# Editing an antibody Fv against FAM136A

Target, protein FAM136A from Trebouxiophyceae: MTSEQRAEGVKQAMKEFVDEVDRNYLRPLQKEAFLGSAQCCDTAATQEDLQSCCDRCQAPTTAAQNFVNQVLQDFSARLQRCTIRCQDQAQEILPPQPSQQQIAQAQSSLSSCFADCAEEYERQVPKLRQQTLQQLRQSRQSAGY

Starting Fv: VH: DVQLKQSGPGLVQPSQSLSITCTVSGFSLSLNDIHWVRQSPGKGLEWLGVIDFLGFTEYNAAFISRLTISKDNSKSQVFFKMNSLQANDTGIYYCGRSDFFGIKLYWGQGTSVTVSS VL: DIQMTQTTSSLSASLGDRVTISCRASQDIYIYLNWYQQKPDGTVKLLIYYKPFLESGVPSRFSGSGSGTDYSLTISNLEQEDIATYFCQQYNGGKITFGGGTKLEIK

Backbone model:
């Protein structure tokens, strides 16, 4: 399996992570924020009170979205560090003026290392998803939502 | 084969909006990032922004106030819209697919854009 | 941001020559240096990625080298089809930046 085919596996797992977190946590939370904002329209005495009410309703959703984005950024950064190590290793086996055969060997080593990074990080996604949902639910319970 | 085909108007009047559609084939937008780059006489090649495979966008800070990148995965299309064009926005605008493991780009044919006064 | 500098903006050479195009980064960029060929019609192709590796279908007369801040693209045995502008490009944890380009002409 090529490194690009292995990369599609981790991308698909990340897309499924995002879709599950959206369906099971973020979208229901956003619905609550919209319903609360609609109630604000009925109860607010001034335009300033209306804006403040809506902001309070949206705050939990914004915080959850920011947390999920941070989780995804950290995951992507860790995967990138894995691929950087692969490139360092491929460079280390090259002499200053490498032959075509030496370049081909380094290129094959790089591709294999990239595939290993993709496989390793793909396997981490289910646990990351479980941990993310657990932390989101705990944060909501602590805040009384 | 991987292809990125661009469409859009080549001539724009000052203060108007530029819209370019990048239609892709040979890969899925739901699994690939699309970048936008322009080439201008005064500033050379500039990275403008990206829409990633998850649908998130990031923009060059110089353009964030007037640039919107969006996509429709089912149509294999990425949409580039930049508002308030001026003469110094004249140039060639490219979409490009990046590889997953690093940022190497596979480019569309480019859209030549002239902003006339 | 990392600035990429190609100090030679234009270069003339004869068919069969060995040509070297230089690219300098404002700080070390160990791994994400790529080279692109822009033909006169505006089409752009990837030539060299992650420093020495050739993209599929690129002739072996193209090679990339360098380390730290100094990088080069070498074209051996120059051919008519090599008339183009050549750009270096980097990515190091944030933004893509490009060199200013080197236009190659045949004498």
């Amino acid at each position: 399996m090529t490194s690009e085919q292995r990369a599609e596996g981790v991308k698909q797992a990340m897309k499924e992570f995002v879709d599950e977190v959206d369906r099971n946590y973020l979208r229901p939370l956003q619905k609550e924020a919209f319903l609360g904002s609609a109630q604000c329209c009925d109860t607010a005495a001034t335009q300033e009170d209306l804006q403040s009410c809506c902001d309070r309703c949206q705050a939990p959703t914004t915080a959850a979205q920011n947390f999920v984005n941070q989780v995804l950024q950290d995951f992507s950064a860790r995967l990138q560090r894995c691929t950087i190590r692969c490139q360092d290793q491929a460079q280390e086996i090259l002499p200053p003026q490498p032959s075509q055969q030496q370049i081909a060997q380094a290129q094959s080593s790089l591709s294999s290392c990239f595939a290993d990074c993709a496989e390793e990080y793909e396997r981490q996604v289910p646990k990351l998803r479980q941990q993310t949902l657990q932390q989101l639910r705990q944060s909501r319970q602590s805040a009384g939502y | 084969d991987v292809q990125l085909k661009q469409s859009g108007p080549g001539l724009v009047q000052p203060s108007q909006s530029l819209s370019i559609t990048c239609t892709v084939s040979g890969f899925s937008l739901s699994l690939n990032d699309i970048h936008w780059v322009r080439q201008s006489p005064g500033k050379g090649l500039e990275w403008l922004g990206v829409i990633d495979f998850l649908g998130f966008t990031e923009y060059n800070a110089a353009f964030i106030s007037r640039l919107t990148i969006s996509k429709d995965n089912s149509k294999s299309q990425v949409f580039f819209k930049m508002n308030s064009l001026q003469a110094n926005d004249t140039g060639i605008y490219y979409c490009g697919r990046s590889d997953f493991f690093g940022i190497k780009l596979y480019w569309g044919q480019g859209t030549s854009v002239t902003v006339s006064s | 941001d990392i600035q990429m500098t190609q100090t030679t903006s234009s270069l003339s050479a004869s068919l069969g020559d060995r040509v070297t195009i230089s690219c300098r980064a404002s700080q070390d960029i160990y791994i994400y240096l790529n080279w692109y060929q822009q033909k006169p019609d505006g089409t752009v192709k990837l030539l060299i990625y992650y420093k020495p590796f050739l993209e599929s279908g690129v002739p072996s007369r193209f090679s990339g080298s360098g380390s730290g801040t100094d990088y080069s693209l070498t074209i051996s045995n120059l051919e008519q089809e090599d008339i183009a502008t050549y750009f270096c490009q980097q990515y190091n944890g944030g933004k893509i930046t490009f060199g200013g380009g080197t236009k190659l002409e045949i004498k």

The site was mostly helical. The Fv's heavy chain met the target from Ser3 to Val18, and also at Leu72, Leu79, Thr83, Phe114 and Ala118. The light chain lay mainly along Ile84 to Gln91 and Ile103 to Phe114.

Binder residues carry H: or L: and are numbered sequentially along each chain; target residues have no prefix. Nothing here was made or assayed, and all structures and binding effects were computed.

## Candidate 1

For H:Asn32Tyr/H:Gly102Val, the predicted binding verdict was favorable. In CDR-H1, H:Asn32 had only grazed Lys11, whereas the longer tyrosine lay against Glu8 and hydrogen-bonded to it. A hydroxyl donor suits that carboxylate. H:Val102 added faint CDR-H3 contact with Glu4 and Phe114. Either edit could have helped, and both entered the parent sequence.

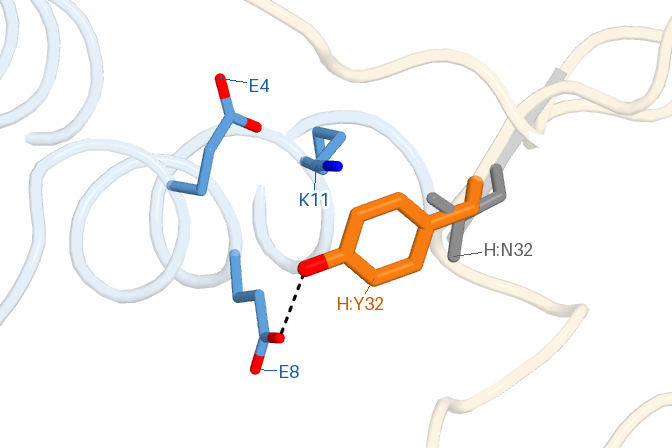
H:Asn32Tyr near Glu4, Glu8 and Lys11, with the old side chain gray, the new one orange and target residues blue. Throughout, dashed lines are the polar contacts of just the one model drawn; the text follows the consensus of the predictions, so the two can differ.

## Candidate 2

H:Ser30Trp/H:Tyr32Lys/H:Phe56Leu/L:Tyr50Arg showed a large loss in predicted affinity. The edits removed the tyrosines touching Glu8 and Gln87 and put a bulky ring near Lys15. Lysine might have been expected to suit Glu8, but the complex could not be modelled reliably, leaving the cause unresolved.

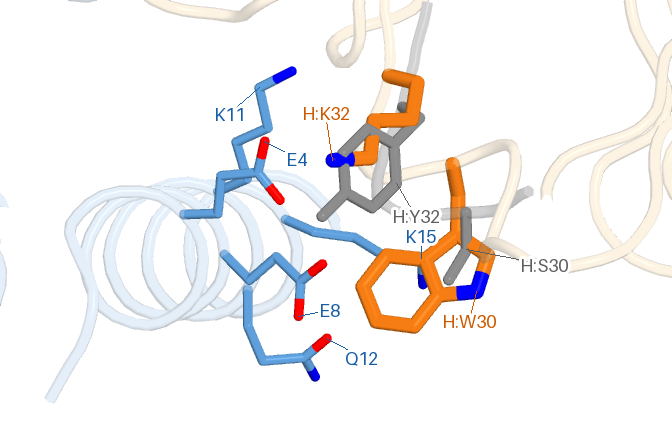
H:Tyr32Lys and H:Ser30Trp with Glu4, Glu8, Lys11, Gln12 and Lys15.

## Candidate 3

With H:Phe53Thr/H:Phe100Tyr/H:Phe101Ala, the parent sequence was predicted to remain by far the better binder. H:Phe53 had covered Lys11, Met14 and Lys15, while the CDR-H3 phenylalanines had reached Ala7, Leu79, Thr83 and Phe114 between them. No dependable binding mode emerged. Altering all these rings together may have sacrificed too much nonpolar contact.

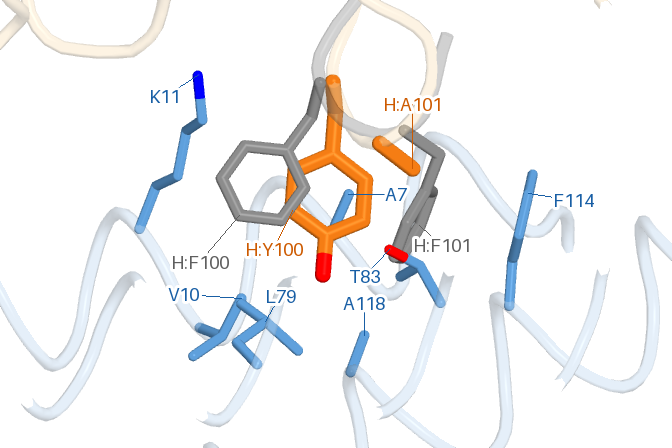
H:Phe100Tyr and H:Phe101Ala among Ala7, Val10, Lys11, Leu79, Thr83, Phe114 and Ala118.

## Candidate 4

The L:Tyr32Arg/L:Lys95Pro variant was predicted to associate about as readily as the parent sequence. Arginine in CDR-L1 preserved the tyrosine's hydrogen bond to Gln87 and rested against Ile84, apparently an even trade. Neither residue at L:95 held a contact with the target. The edits were not kept.

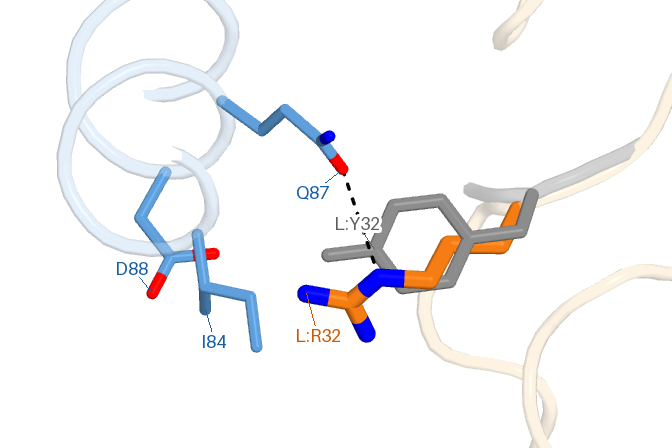
L:Tyr32Arg beside Ile84, Gln87 and Asp88.

## Candidate 5

On this prediction, H:Ser28Asp/L:Tyr30Gly/L:Tyr32Arg made binding stronger. L:Arg32 again bonded to Gln87, while L:Gly30 gave up the tyrosine's hydrogen bond to Asp88. H:Asp28 stayed clear of the target.

Elsewhere, L:Pro52 met Leu94 and L:Gly66 formed a backbone hydrogen bond with Pro96. Removing the ring at L:30 may have let the light chain settle against this loop, though no edit was isolated. All three were carried forward.

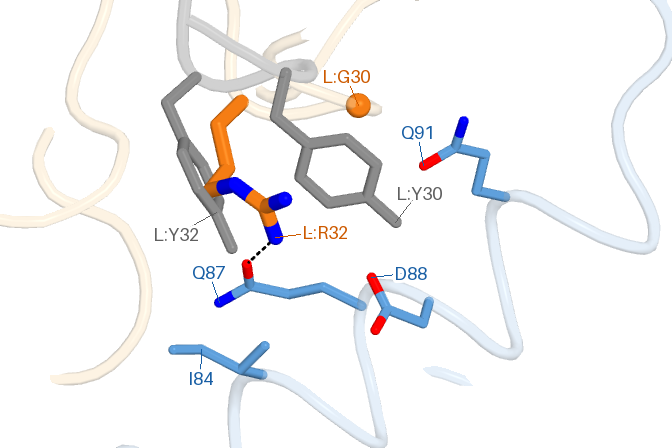
L:Tyr32Arg and L:Tyr30Gly with Ile84, Gln87, Asp88 and Gln91.

## Candidate 6

For H:Phe53Trp/H:Asp99Ser/H:Phe101Gly/L:Ile31Leu, the computed verdict was favorable. Serine removed a negative charge close to Glu4, plausibly easing repulsion. H:Gly101 lost the ring's broad contacts but bonded to Gln87 through its backbone, and neighboring H:Phe100 took over Thr83, Phe114 and Ala118. One ring appeared to be enough for that patch.

H:Trp53 in CDR-H2 retained Lys11 and Met14, and L:Leu31 retained Gln91. The four edits joined the parent sequence, their individual contributions unknown.

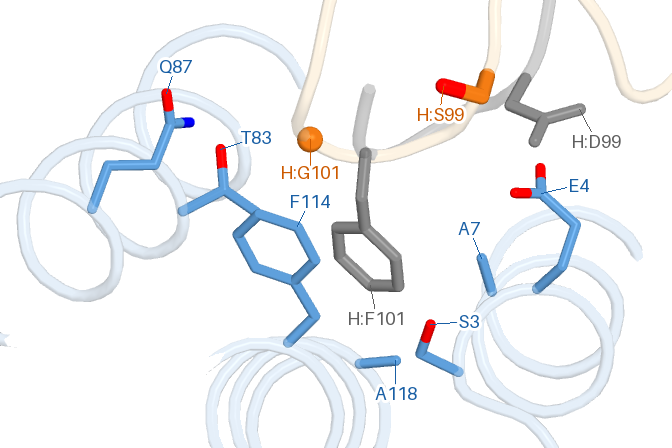
H:Phe101Gly and H:Asp99Ser with Ser3, Glu4, Ala7, Thr83, Gln87, Phe114 and Ala118.

## Candidate 7

H:Leu31Met/H:Tyr32Trp/H:Phe100Ile/L:Tyr50Asp brought a steep drop in modelled affinity. H:Met31 kept the backbone bond to Lys11, but H:Trp32 lost the bond to Glu8. H:Ile100 touched only Lys11, suggesting that hydrophobicity without the ring's shape was insufficient. In CDR-L2, L:Asp50 bonded to Gln87 but gave up Ala90 and Leu110. The losses were spread across both chains.

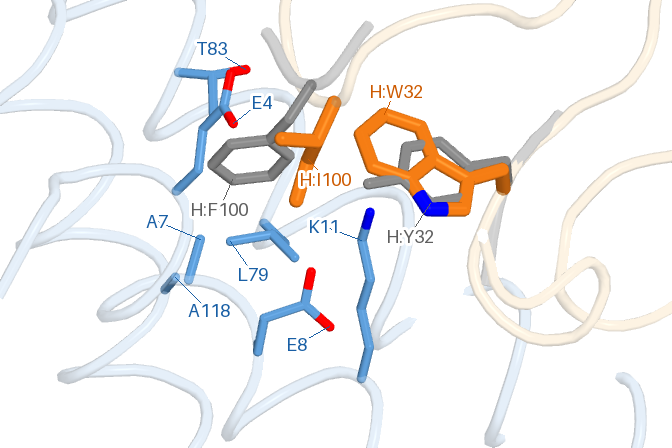
H:Phe100Ile and H:Tyr32Trp with Glu4, Ala7, Glu8, Lys11, Leu79, Thr83 and Ala118.

## Candidate 8

Against H:Leu31Val/H:Phe100His/L:Tyr49Phe/L:Tyr50Ile, the parent sequence was predicted to stay the better binder. H:Val31 preserved leucine's contacts, but the more polar H:His100 left the nonpolar patch for Ser76 and Gln80. Without their hydroxyls, framework residue L:Phe49 lost the hydrogen bond to Gln107, and L:Ile50 lost those to the Gln87 and Gln91 backbone, keeping only its contact with Leu110.

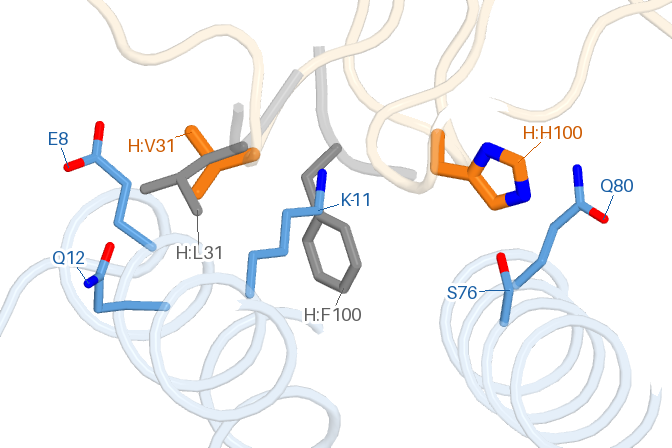
H:Phe100His and H:Leu31Val with Glu8, Lys11, Gln12, Ser76 and Gln80, the parent superposed on this candidate's pose.

## Candidate 9

The H:Ser99Thr/L:Leu31Lys/L:Tyr49Leu/L:Phe53Ile variant was expected to associate less readily than the parent sequence. H:Thr99 and L:Lys31 kept their predecessors' contacts, so the cost probably lay around CDR-L2. L:Leu49 no longer engaged Gln107. L:Phe53 had spanned Leu94, Ile103, Ala106, Gln107 and Leu110, a largely nonpolar surface, of which isoleucine reached only Gln107.

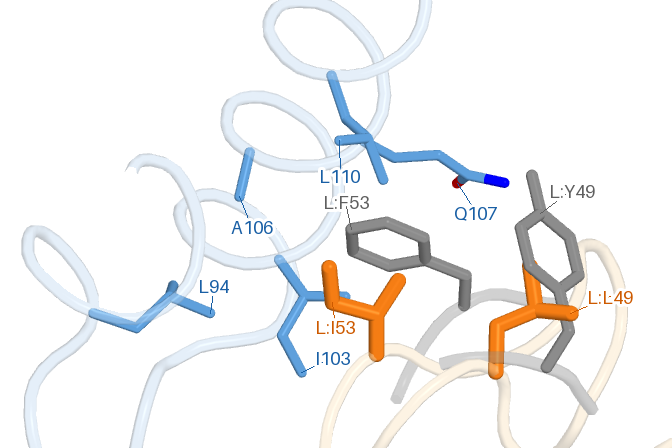
L:Phe53Ile and L:Tyr49Leu with Leu94, Ile103, Ala106, Gln107 and Leu110.

## Candidate 10

On this prediction, H:Arg97Ile/H:Phe100Asn/L:Gly30His/L:Leu31Asp made binding much weaker. Small, polar H:Asn100 held none of phenylalanine's contacts, the likeliest cause. H:Ile97 lost a marginal contact with Glu4, and H:Tyr32 no longer rested against Glu4 and Glu8. Both edited light-chain positions stayed near Gln91.

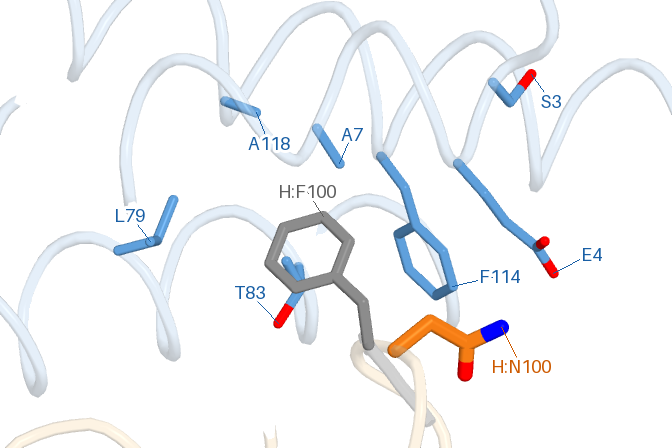
H:Phe100Asn with Ser3, Glu4, Ala7, Leu79, Thr83, Phe114 and Ala118.

## Candidate 11

For H:Phe56Ala/H:Gly101Asp/L:Leu54Phe, the predicted verdict was strongly unfavorable. Alanine was too short to replace the CDR-H2 ring against Asn69, Leu72 and Gln73. H:Asp101 kept the backbone bond to Gln87 but placed a carboxylate against nonpolar Phe114, where it may have been poorly solvated. A new backbone bond from L:Phe54 to Gln107 did not compensate.

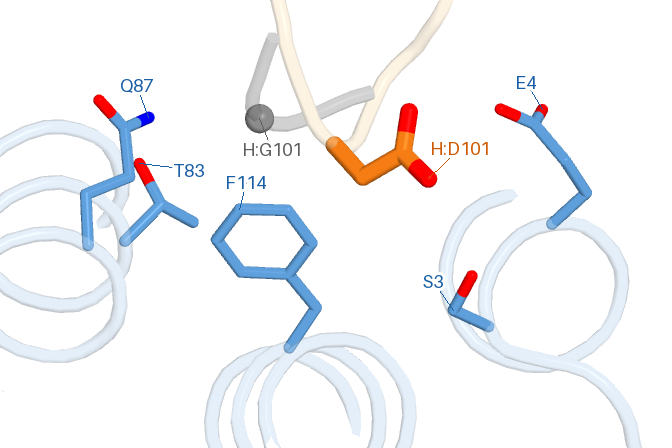
H:Gly101Asp with Ser3, Glu4, Thr83, Gln87 and Phe114.

## Candidate 12

H:Tyr32Trp/H:Trp53Tyr/L:Phe53Tyr showed a large loss in computed affinity. Although each edit swapped one aromatic for another, the Fv shifted position and none of the new residues held a steady contact. Their former partners, including Glu8, Met14 and Leu110, were lost. The contacts did not reveal which edit caused the move.

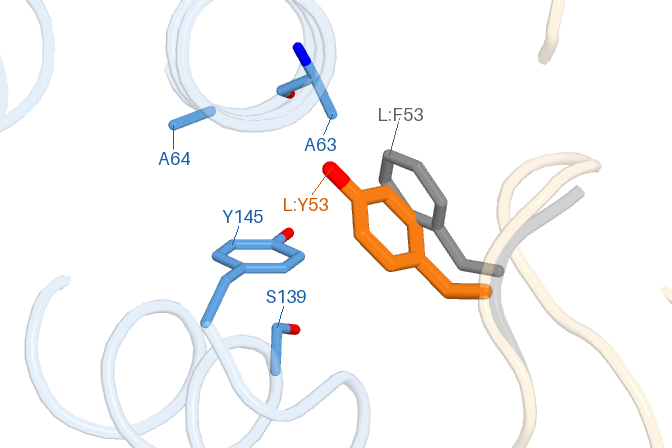
L:Phe53Tyr with Ala63, Ala64, Ser139 and Tyr145, the parent superposed on this candidate's pose.

## Candidate 13

With H:Tyr32Phe/H:Arg97Leu/H:Phe100Glu/L:Leu54Ile, the parent sequence remained the better binder in the model. H:Phe32 lacked the hydroxyl that had bonded to Glu8 and lost touch with the target. H:Glu100 formed a salt bridge with Lys11 but abandoned the nonpolar patch, so the new charge pair apparently could not offset the losses. The other edits affected only marginal contacts.

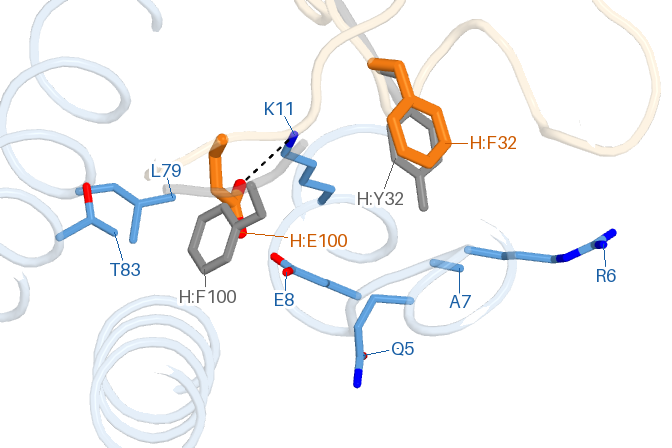
H:Phe100Glu and H:Tyr32Phe with Gln5, Arg6, Ala7, Glu8, Lys11, Leu79 and Thr83.

## Candidate 14

The H:Ser30Ala/L:Pro52Val variant was predicted to associate about as readily as the parent sequence. Alanine still touched Lys15 but lost serine's hydrogen bond, while valine kept Ile103 and added Leu94. The effects may have been small or may have cancelled. Neither edit was kept.

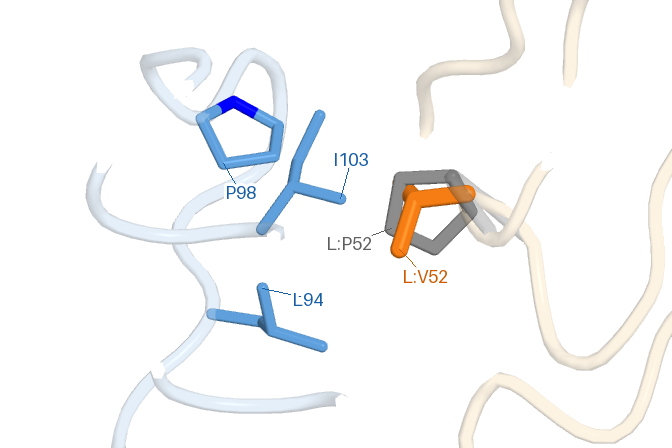
L:Pro52Val beside Leu94, Pro98 and Ile103.

## Candidate 15

On this prediction, H:Phe56Glu/L:Arg32Gly/L:Tyr50Trp/L:Leu54Val made binding much weaker. In the parent sequence, L:Arg32 had formed a salt bridge with Asp88 and hydrogen bonds to Gln87 and the Ile84 backbone, all lost with glycine. L:Trp50 reached Phe114 but lacked tyrosine's bonds to the target backbone. Charged H:Glu56 left Leu72 and Gln73, while L:Val54 changed little.

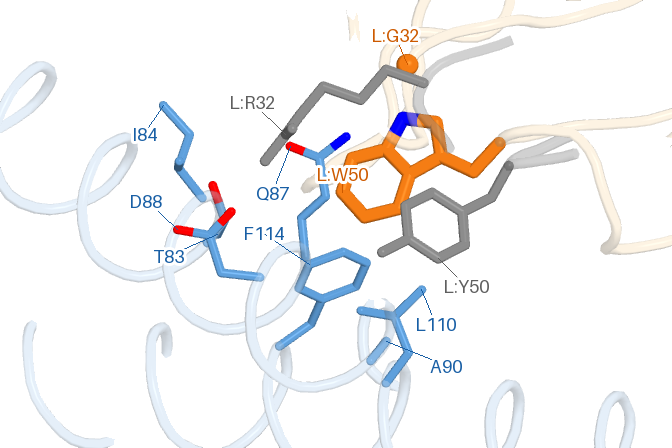
L:Tyr50Trp and L:Arg32Gly with Thr83, Ile84, Gln87, Asp88, Ala90, Leu110 and Phe114.

## The final design

Candidate 6, carrying the edits of candidates 1 and 5, was the best overall. It was predicted to bind far better than the starting Fv, with a confidently modelled interface.

Final Fv: VH: DVQLKQSGPGLVQPSQSLSITCTVSGFDLSLYDIHWVRQSPGKGLEWLGVIDWLGFTEYNAAFISRLTISKDNSKSQVFFKMNSLQANDTGIYYCGRSSFGVIKLYWGQGTSVTVSS VL: DIQMTQTTSSLSASLGDRVTISCRASQDIGLRLNWYQQKPDGTVKLLIYYKPFLESGVPSRFSGSGSGTDYSLTISNLEQEDIATYFCQQYNGGKITFGGGTKLEIK

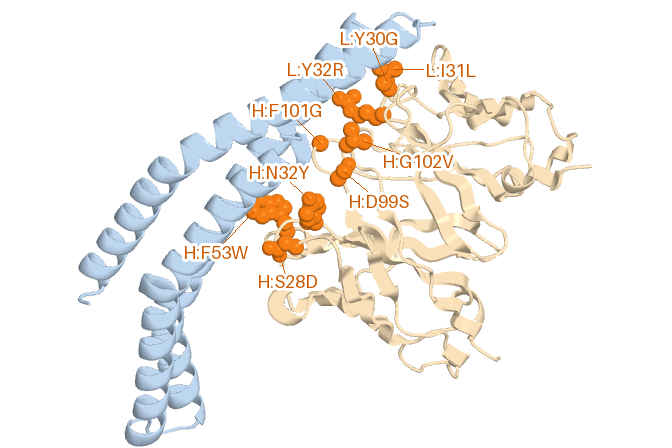
The whole final complex, with the target pale blue, the binder pale orange and side chains that differ from the start as orange spheres.

## What the target wanted

The predictions favored aromatic rings on the largely nonpolar patches: H:Phe100 among Ala7, Leu79, Thr83, Phe114 and Ala118; L:Phe53 over Leu94, Ile103 and Leu110; H:Trp53 against Lys11 and Met14; and H:Phe56 beside Leu72.

At polar positions they favored hydrogen-bond donors with reach: H:Tyr32 for Glu8, L:Tyr49 for Gln107, and L:Tyr50 for the Gln87 and Gln91 backbone. L:Arg32 suited Gln87 and Asp88, although it brought no gain when first tried. Small, uncharged residues were favored at H:99, near Glu4, and at H:101 and L:30.

The predictions argued against replacing H:Phe100, even with another hydrophobe, removing those tyrosine hydroxyls, or putting carboxylates against nonpolar surfaces. Because the edits always came in groups, these preferences remained inferences, best supported at H:100, H:32 and L:50, where several different replacements all accompanied weaker predicted binding.